# Shaping a minibinder for a SnoaL-like protein

A tyrosine on one of the target's helices sits beside a patch of hydrophobic strand residues, with lysines and glutamates nearby. This site belongs to a bacterial SnoaL-like domain-containing protein, and facing it is a helical minibinder of 85 residues. Every structure and binding effect described here is computed, not measured.

Target sequence: MSFNIQTERQALKDLVDTFSNLADEKKVAEQMPLFTQDAVVNTYIGGKLVFEMKGTGEIEKVFAEYLAPFHSVYHLNGQHTVTFQDENNATAINYCLVKLVEEKEGKQTLLEHSVRYNDTYTKQNGNWLIKKRIANFMISETREIG

Starting binder: SEEEAEEIFIALQFRFFMFLLSVFNDGGAVEDIKDEESERRIEMFLERAERFAEEVKDDEELYEKAMKLVEIIREVLEEVRERRQ

Structure prediction before any mutation:
């Protein structure tokens, strides 16, 4: 097997961009194949672990509940710095700006989050998958926009 | 049923998570929550989580998860109270 670092970096970028595209469309079930079956997602706010999801079953339920109230979902991925431990294992720091809009009491409410991910990836059957994601909600703001 | 209890727990975690996100104004530190109303809401989440844990105490796996949430909420509440001293 030929290992080309630039090709593998692009595949990992495609992985996390596909994750966000599917989130914006609320296609949560389609996000689950992007994870290993035993994947872990840990969510931090203010340095504290407020959510731990173990396995795609729990991840799917939480992601669906999280996205359900929003009629507009927008994820913009930024920096994606990847480190390869070997041909089948990598880690990364990934940045994402998130905008979510819901209607509450007849008013439009915008939630904005600056999120930094610490990702662990593993390659299975030729496909890169997310094995662990630490999601750090670094900055959050809520405001009425209409 | 066990499935119904798990769904209730996920909803409780989700509501606490969304609450914490809604009170962040300036950079993500939970100890920066200074509003007395926010402290009372955290106390309400703690009571709900503790009640849920008691209701599922015979389900060892779910009880363990519920108690982890309880401890996280207790930690957040303690930090908020300490900043107000």
């Amino acid at each position: 097997m030929s290992f080309n670092i630039q090709t593998e970096r692009q595949a990992l970028k495609d992985l996390v961009d596909t994750f966000s595209n599917l989130a914006d469309e609320k296609k949560v079930a389609e996000q689950m194949p992007l994870f290993t079956q035993d994947a872990v997602v840990n969510t931090y706010i203010g340095g504290k672990l407020v959510f731990e999801m173990k396995g795609t079953g729990e991840i799917e339920k939480v992601f669906a509940e999280y996205l359900a109230p929003f009629h507009s979902v927008y994820h913009l991925n930024g920096q994606h710095t990847v480190t390869f431990q070997d041909e089948n294992n990598a880690t990364a720091i990934n940045y994402c700006l998130v905008k979510l809009v819901e209607e509450k009491e007849g008013k439009q409410t915008l939630l904005e989050h600056s999120v930094r991910y610490n990702d662990t990836y593993t390659k299975q059957n030729g496909n890169w998958l997310i094995k662990k994601r630490i999601a750090n909600f670094m900055i959050s703001e809520t405001r009425e926009i209409g | 049923s066990e499935e119904e209890a798990e769904e209730i727990f996920i909803a409780l975690q989700f509501r606490f998570f969304m609450f914490l996100l809604s009170v962040f104004n300036d950079g993500g530190a939970v100890e920066d929550i200074k509003d007395e109303e926010s402290e009372r809401r955290i106390e309400m989440f703690l009571e709900r989580a503790e009640r849920f844990a008691e209701e599922v105490k015979d389900d060892e796996e779910l009880y363990e998860k519920a108690m982890k949430l309880v401890e996280i909420i207790r930690e957040v509440l303690e930090e908020v109270r300490e900043r107000r001293q």

Each trial alters the reference, meaning the best binder so far, and is compared with it.

## Asparagine in place of Phe24

What happens when an aromatic residue in the binder's loop becomes small and polar? The design ranks better and becomes the reference. Phe24 rests against the target's Ile45, Gly46 and Ser140, whereas asparagine only grazes Ile45 and Ser140. Contacts with target Lys61 also disappear, so the contacts do not explain the gain.

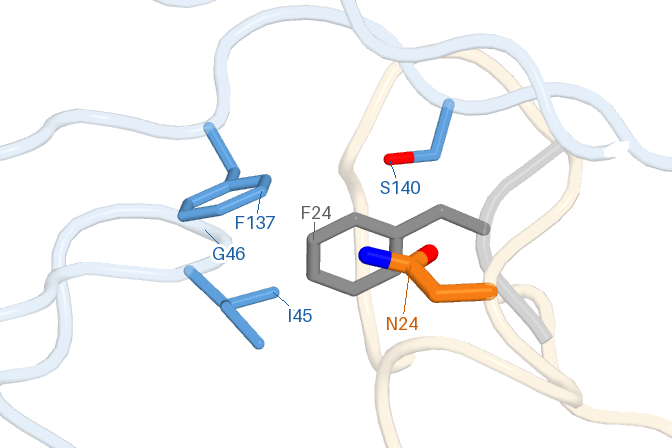
Asparagine (orange) in place of Phe24 (gray), with target Ile45, Gly46, Phe137 and Ser140 in blue. These views use one predicted model apiece and draw its polar contacts as dashes; the text counts only contacts that most of the models share.

## Leucine in place of Asn24, histidine in place of Asn25

Does the loop benefit from exchanging both asparagines? This variant is predicted to bind more weakly and is dropped. Leucine packs against target Ser140, while histidine, like Asn25, only skims the surface. Both hydrophobic residues tried at position 24 trail asparagine, which may reflect a preference for polarity, though histidine could be responsible here.

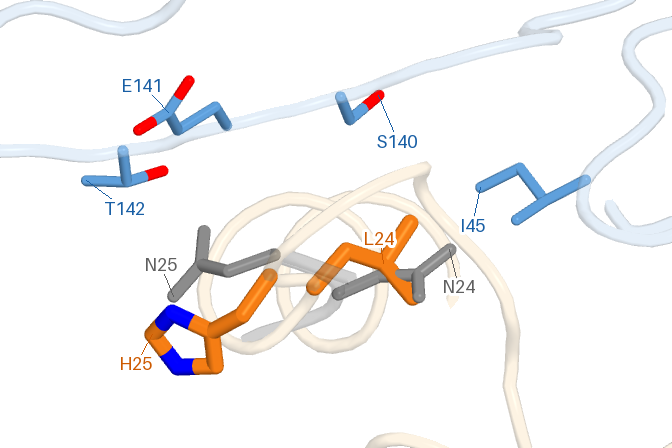
Leucine in place of Asn24 and histidine in place of Asn25, near target Ile45, Ser140, Glu141 and Thr142.

## Proline in place of Leu21, arginine in place of Lys65

How does the binder take a proline in helix 1 and an arginine in helix 3? It ranks far worse, and the reference stands. Leu21 normally meets the target's Ile45, His113 and Phe137, but the variant cannot be placed reliably. Proline lacks the backbone hydrogen a helix needs, making it the likelier cause, although this trial cannot separate the two.

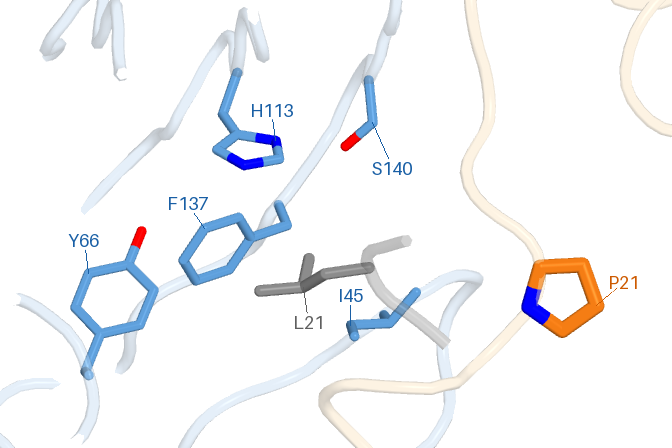
Proline in place of Leu21, laid onto the earlier pose beside target Ile45, His113 and Phe137.

## Isoleucine in place of Asn25, tyrosine in place of Glu75

Would more hydrophobic side chains suit the loop and helix 3? Together they are expected to reduce affinity, and neither is kept. Isoleucine gains packing and a backbone hydrogen bond with target Ser140. Tyrosine still lies against target Lys48, but the salt bridges to that lysine from binder Glu75 and Glu79 vanish, plausibly outweighing the gain.

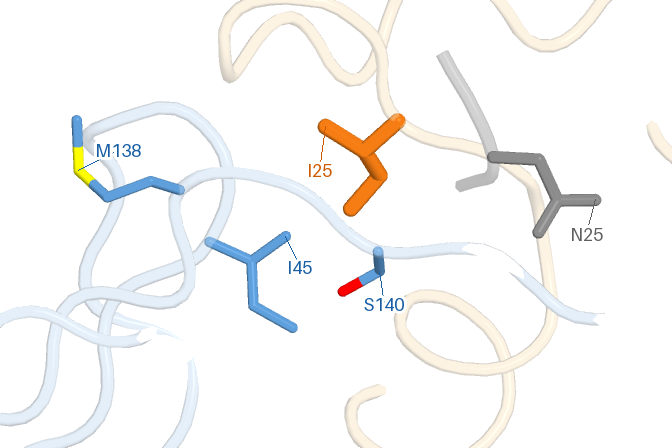
Isoleucine in place of Asn25 near target Ile45, Met138 and Ser140, with the old binder laid onto the new pose.

## Tyrosine in place of Phe17

What difference does one hydroxyl make in helix 1? The design ranks worse, so phenylalanine stays. Phe17 nestles among the target's Thr43, Ile45, Val50, Phe51, Tyr66 and Phe137. With tyrosine, the pose shifts and the ring reaches only Ile45 and Val50, suggesting that this largely nonpolar pocket accommodates a hydroxyl poorly.

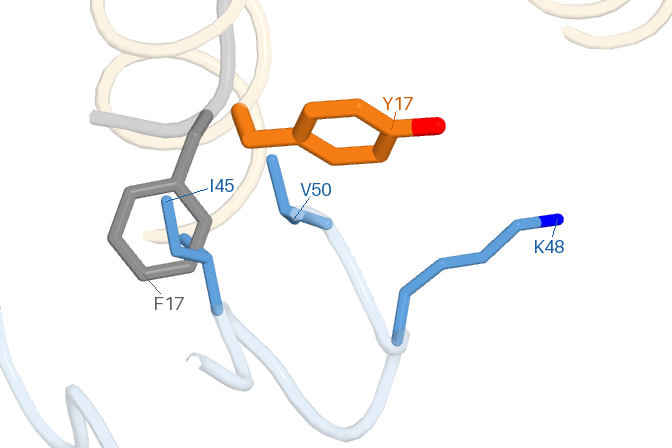
Tyrosine in place of Phe17 near target Ile45, Lys48 and Val50, with the old binder laid onto the new pose.

## Alanine in place of Phe17

And if the ring is removed altogether? The ranking is about the same, and the reference keeps Phe17. Alanine retains only target Phe51, and neighboring binder residues lose some packing. However, binder Glu6 gains a salt bridge to target Lys61, and binder Ile10 meets target Val62 and Glu65, which may compensate.

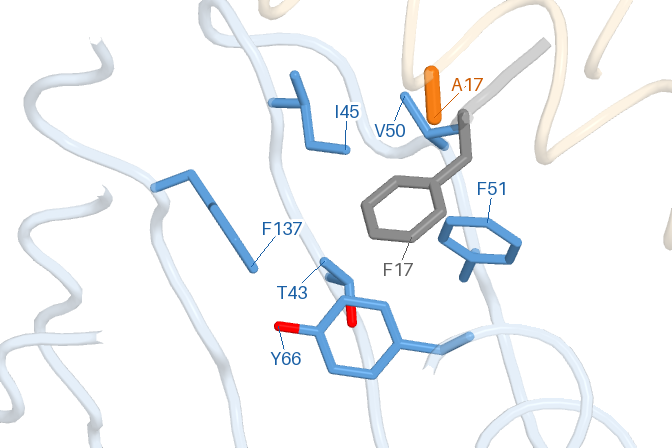
Alanine in place of Phe17, among target Thr43, Ile45, Val50, Phe51, Tyr66 and Phe137.

## Arginine in place of Lys65

What does this helix 3 replacement do alone? It is expected to enhance affinity and is carried forward. Lys65 sits near the like charge of target Lys54. Arginine packs against that lysine, forms a salt bridge with target Glu58 and hydrogen-bonds to the backbone of target Glu52, as binder Gln13 now does too. Its broad, charged tip probably helps it reach several partners. The result also points to proline as the problem in the earlier pairing.

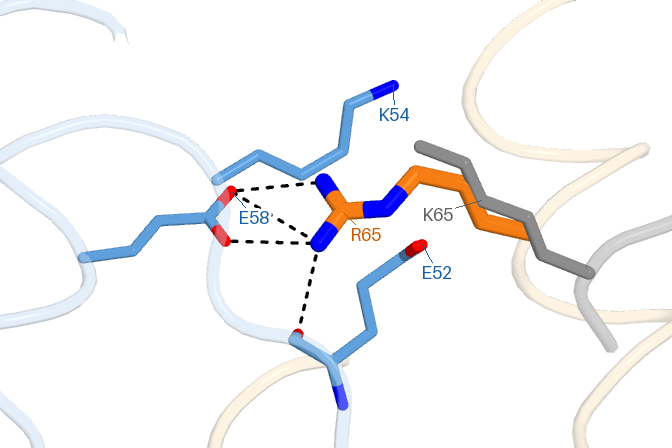
Arginine in place of Lys65, with target Glu52, Lys54 and Glu58.

## Aspartate in place of Glu75

Does the length of this helix 3 acid matter? Predicted affinity hardly moves, and glutamate stays. The shorter aspartate loses the salt bridge to target Lys48, perhaps at little cost because binder Glu79 still pairs with that lysine.

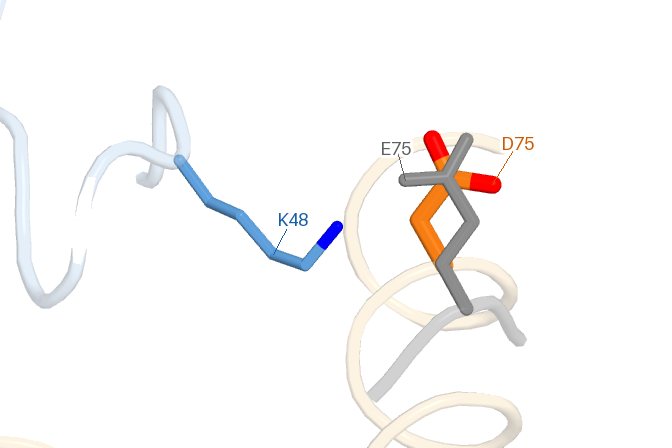
Aspartate in place of Glu75, beside target Lys48.

## Isoleucine in place of both Phe14 and Val76

How do isoleucines fare in helices 1 and 3? The variant is predicted to bind more tightly and becomes the reference. Ile14 keeps the ring's target partners, Phe51, Glu65 and Tyr66, while Ile76 gives up valine's packing against target Lys48 and merely brushes Val50. Binder Glu6 and Ile10 now engage target Lys61, though some polar contacts elsewhere lapse. Helix 1 may sit more snugly, but neither replacement can take the credit alone.

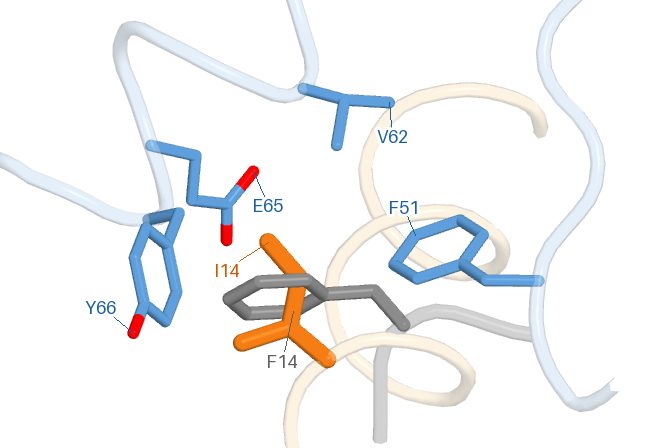
Isoleucine in place of Phe14, with target Phe51, Val62, Glu65 and Tyr66.

## Glutamine in place of Glu79

What if this helix 3 residue loses its charge? The design ranks level with the reference and is not adopted. A hydrogen bond replaces the salt bridge to target Lys48, and with binder Glu75 still present, that appears sufficient.

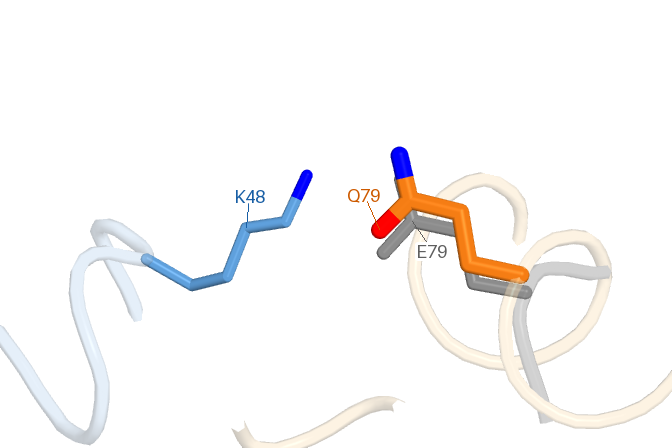
Glutamine in place of Glu79, beside target Lys48.

## Glycine in place of Ala29

Does the loop notice the loss of a methyl group? Predicted binding is essentially unchanged, and alanine remains. Either residue makes only glancing contact with target Gly46, so there seems little to lose.

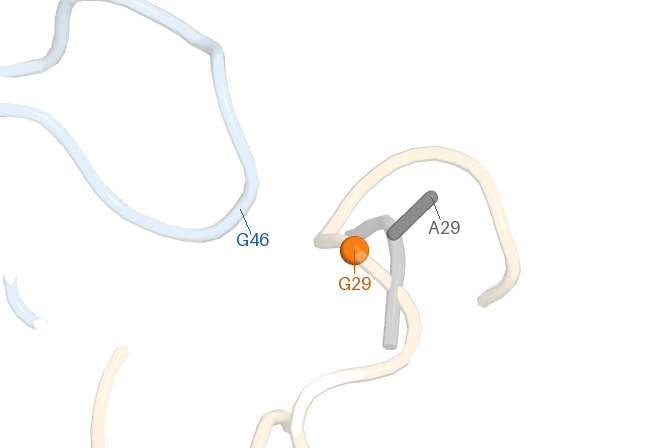
Glycine in place of Ala29, near target Gly46.

## Tyrosine in place of Gly27

What comes of giving a loop glycine a large ring? The design ranks worse and is set aside. Tyrosine, like glycine, scarcely reaches target Met138. Some contacts form elsewhere, but helix 1 loses others with the target's Lys61, Val62 and Tyr66. The loop may need glycine's backbone freedom to seat the binder well.

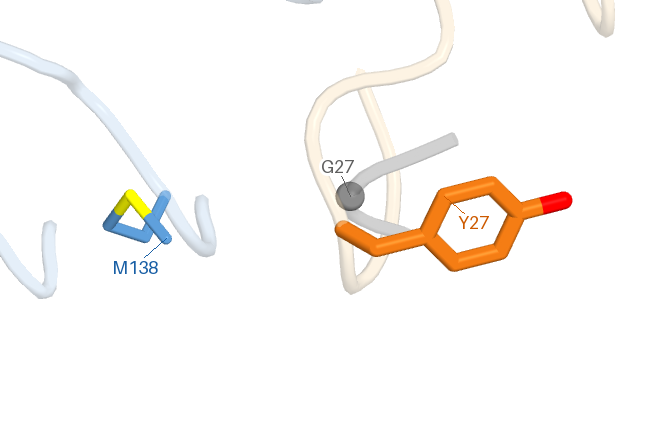
Tyrosine in place of Gly27, near target Met138.

## Lysine in place of Glu7, arginine in place of Lys68

How does a charge reversal in helix 1 combine with another arginine in helix 3? The pair ranks better, and both join the reference. Position 7 still only grazes target Glu65, though now with a complementary charge, and position 68 keeps its salt bridge to target Glu52. Elsewhere, binder Asn25 gains a backbone hydrogen bond with target Ser140, and binder Val30 and Ile72 add packing. Charge and seating may both contribute, with each replacement's share unresolved.

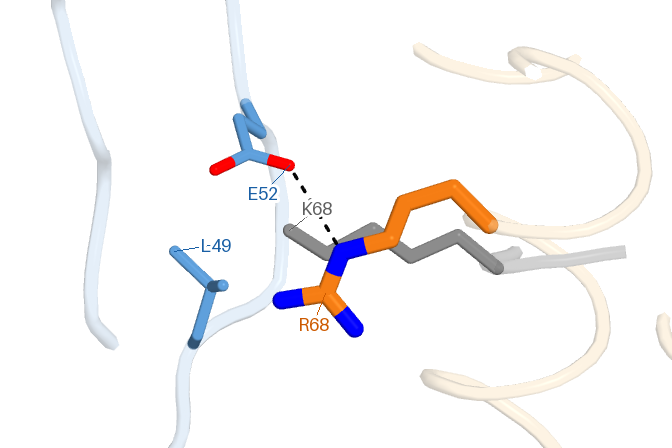
Arginine in place of Lys68, with target Leu49 and Glu52.

## Methionine in place of Ala29

Can a longer side chain find a partner from this loop position? The ranking stays about level, so alanine is retained. Methionine also just skims target Gly46, suggesting that size matters little here.

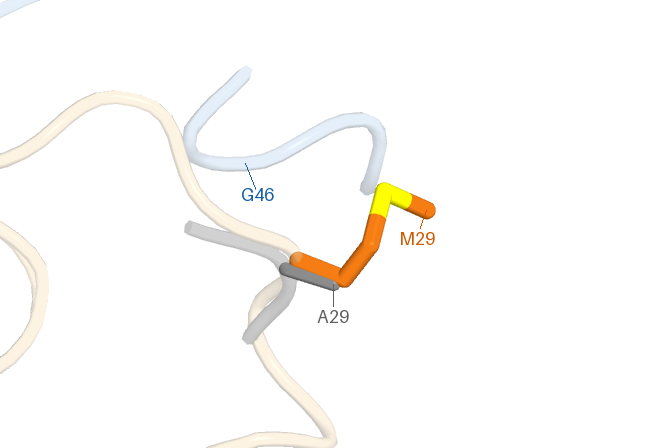
Methionine in place of Ala29, near target Gly46.

## Proline in place of Asn25, lysine in place of Arg65

What follows from stiffening the loop while restoring lysine in helix 3? The variant is predicted to bind more weakly and is discarded. The backbone bond to target Ser140 and the salt bridge to target Glu58 survive, but packing against both is lost, and binder Arg68 comes near the like charge of target Lys54. This fits the earlier preference for arginine, though proline may contribute.

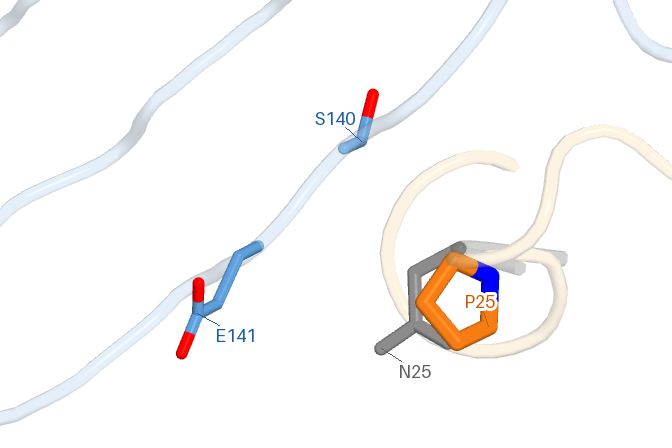
Proline in place of Asn25, with target Ser140 and Glu141.

## Asparagine in place of Gln13

Would a shorter amide suit helix 1? It is expected to reduce affinity, so glutamine stays. Asparagine preserves the contact with target Phe51 and adds a hydrogen bond to the backbone of target Val50. These contacts leave the decline unexplained.

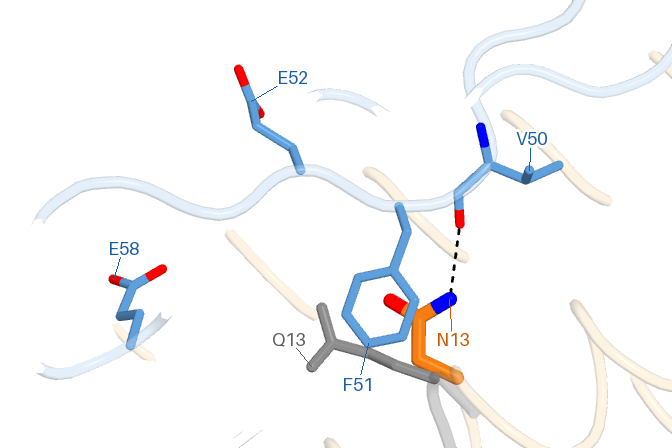
Asparagine in place of Gln13, with target Val50, Phe51, Glu52 and Glu58.

## Tyrosine in place of Leu20

How does an aromatic ring compare with this helix 1 leucine? The two rank about equally, and leucine is kept. Tyrosine covers target Ile45 as well as leucine's partner, Val50. That gain may be offset as binder Val30 loses contact with target Gly46 and binder Glu75 loses its salt bridge.

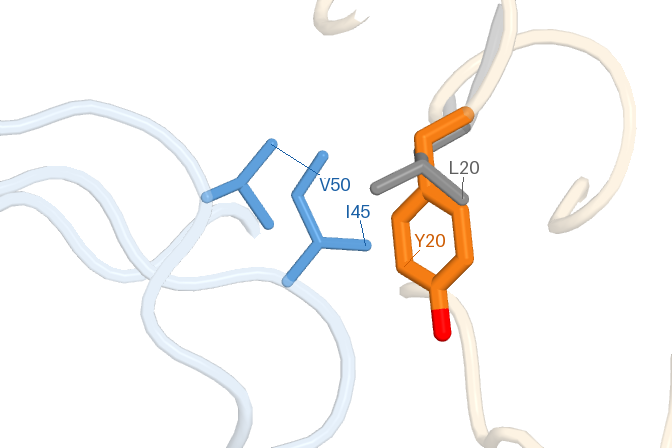
Tyrosine in place of Leu20, with target Ile45 and Val50.

## What the target wants from a binder

The best design ranks far better than the start and has a confidently predicted interface. Its retained replacements are Lys7, Ile14, Asn24, Arg65, Arg68 and Ile76.

Final binder: SEEEAEKIFIALQIRFFMFLLSVNNDGGAVEDIKDEESERRIEMFLERAERFAEEVKDDEELYERAMRLVEIIREILEEVRERRQ

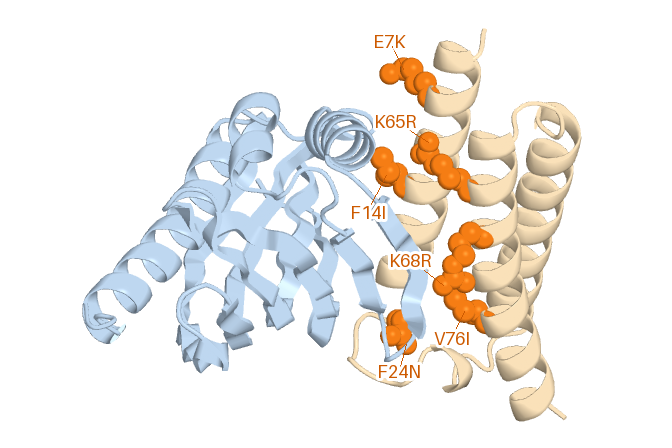
The final complex, with the target pale blue, the binder pale orange and side chains that differ from the start as orange spheres.

The predictions favor a hydrophobic face on helix 1, where binder Ile10, Ile14, Phe17, Met18, Leu20 and Leu21 cover the patch around target Ile45, Phe51 and Tyr66. On the binder, position 17 accepts phenylalanine or alanine, and position 13 prefers glutamine to asparagine. Its loop does best with polar Asn24, flexible Gly27 and Asn25, whose backbone pairs with target Ser140.

Helix 3 supplies complementary charges. Binder Arg65 and Arg68 meet target Glu58 and Glu52, while binder Glu75 and Glu79 share target Lys48, where either salt bridge alone seems enough. The predictions argue against tyrosine at binder positions 17 and 27 and, less directly, against proline within helix 1 or losing both salt bridges to target Lys48.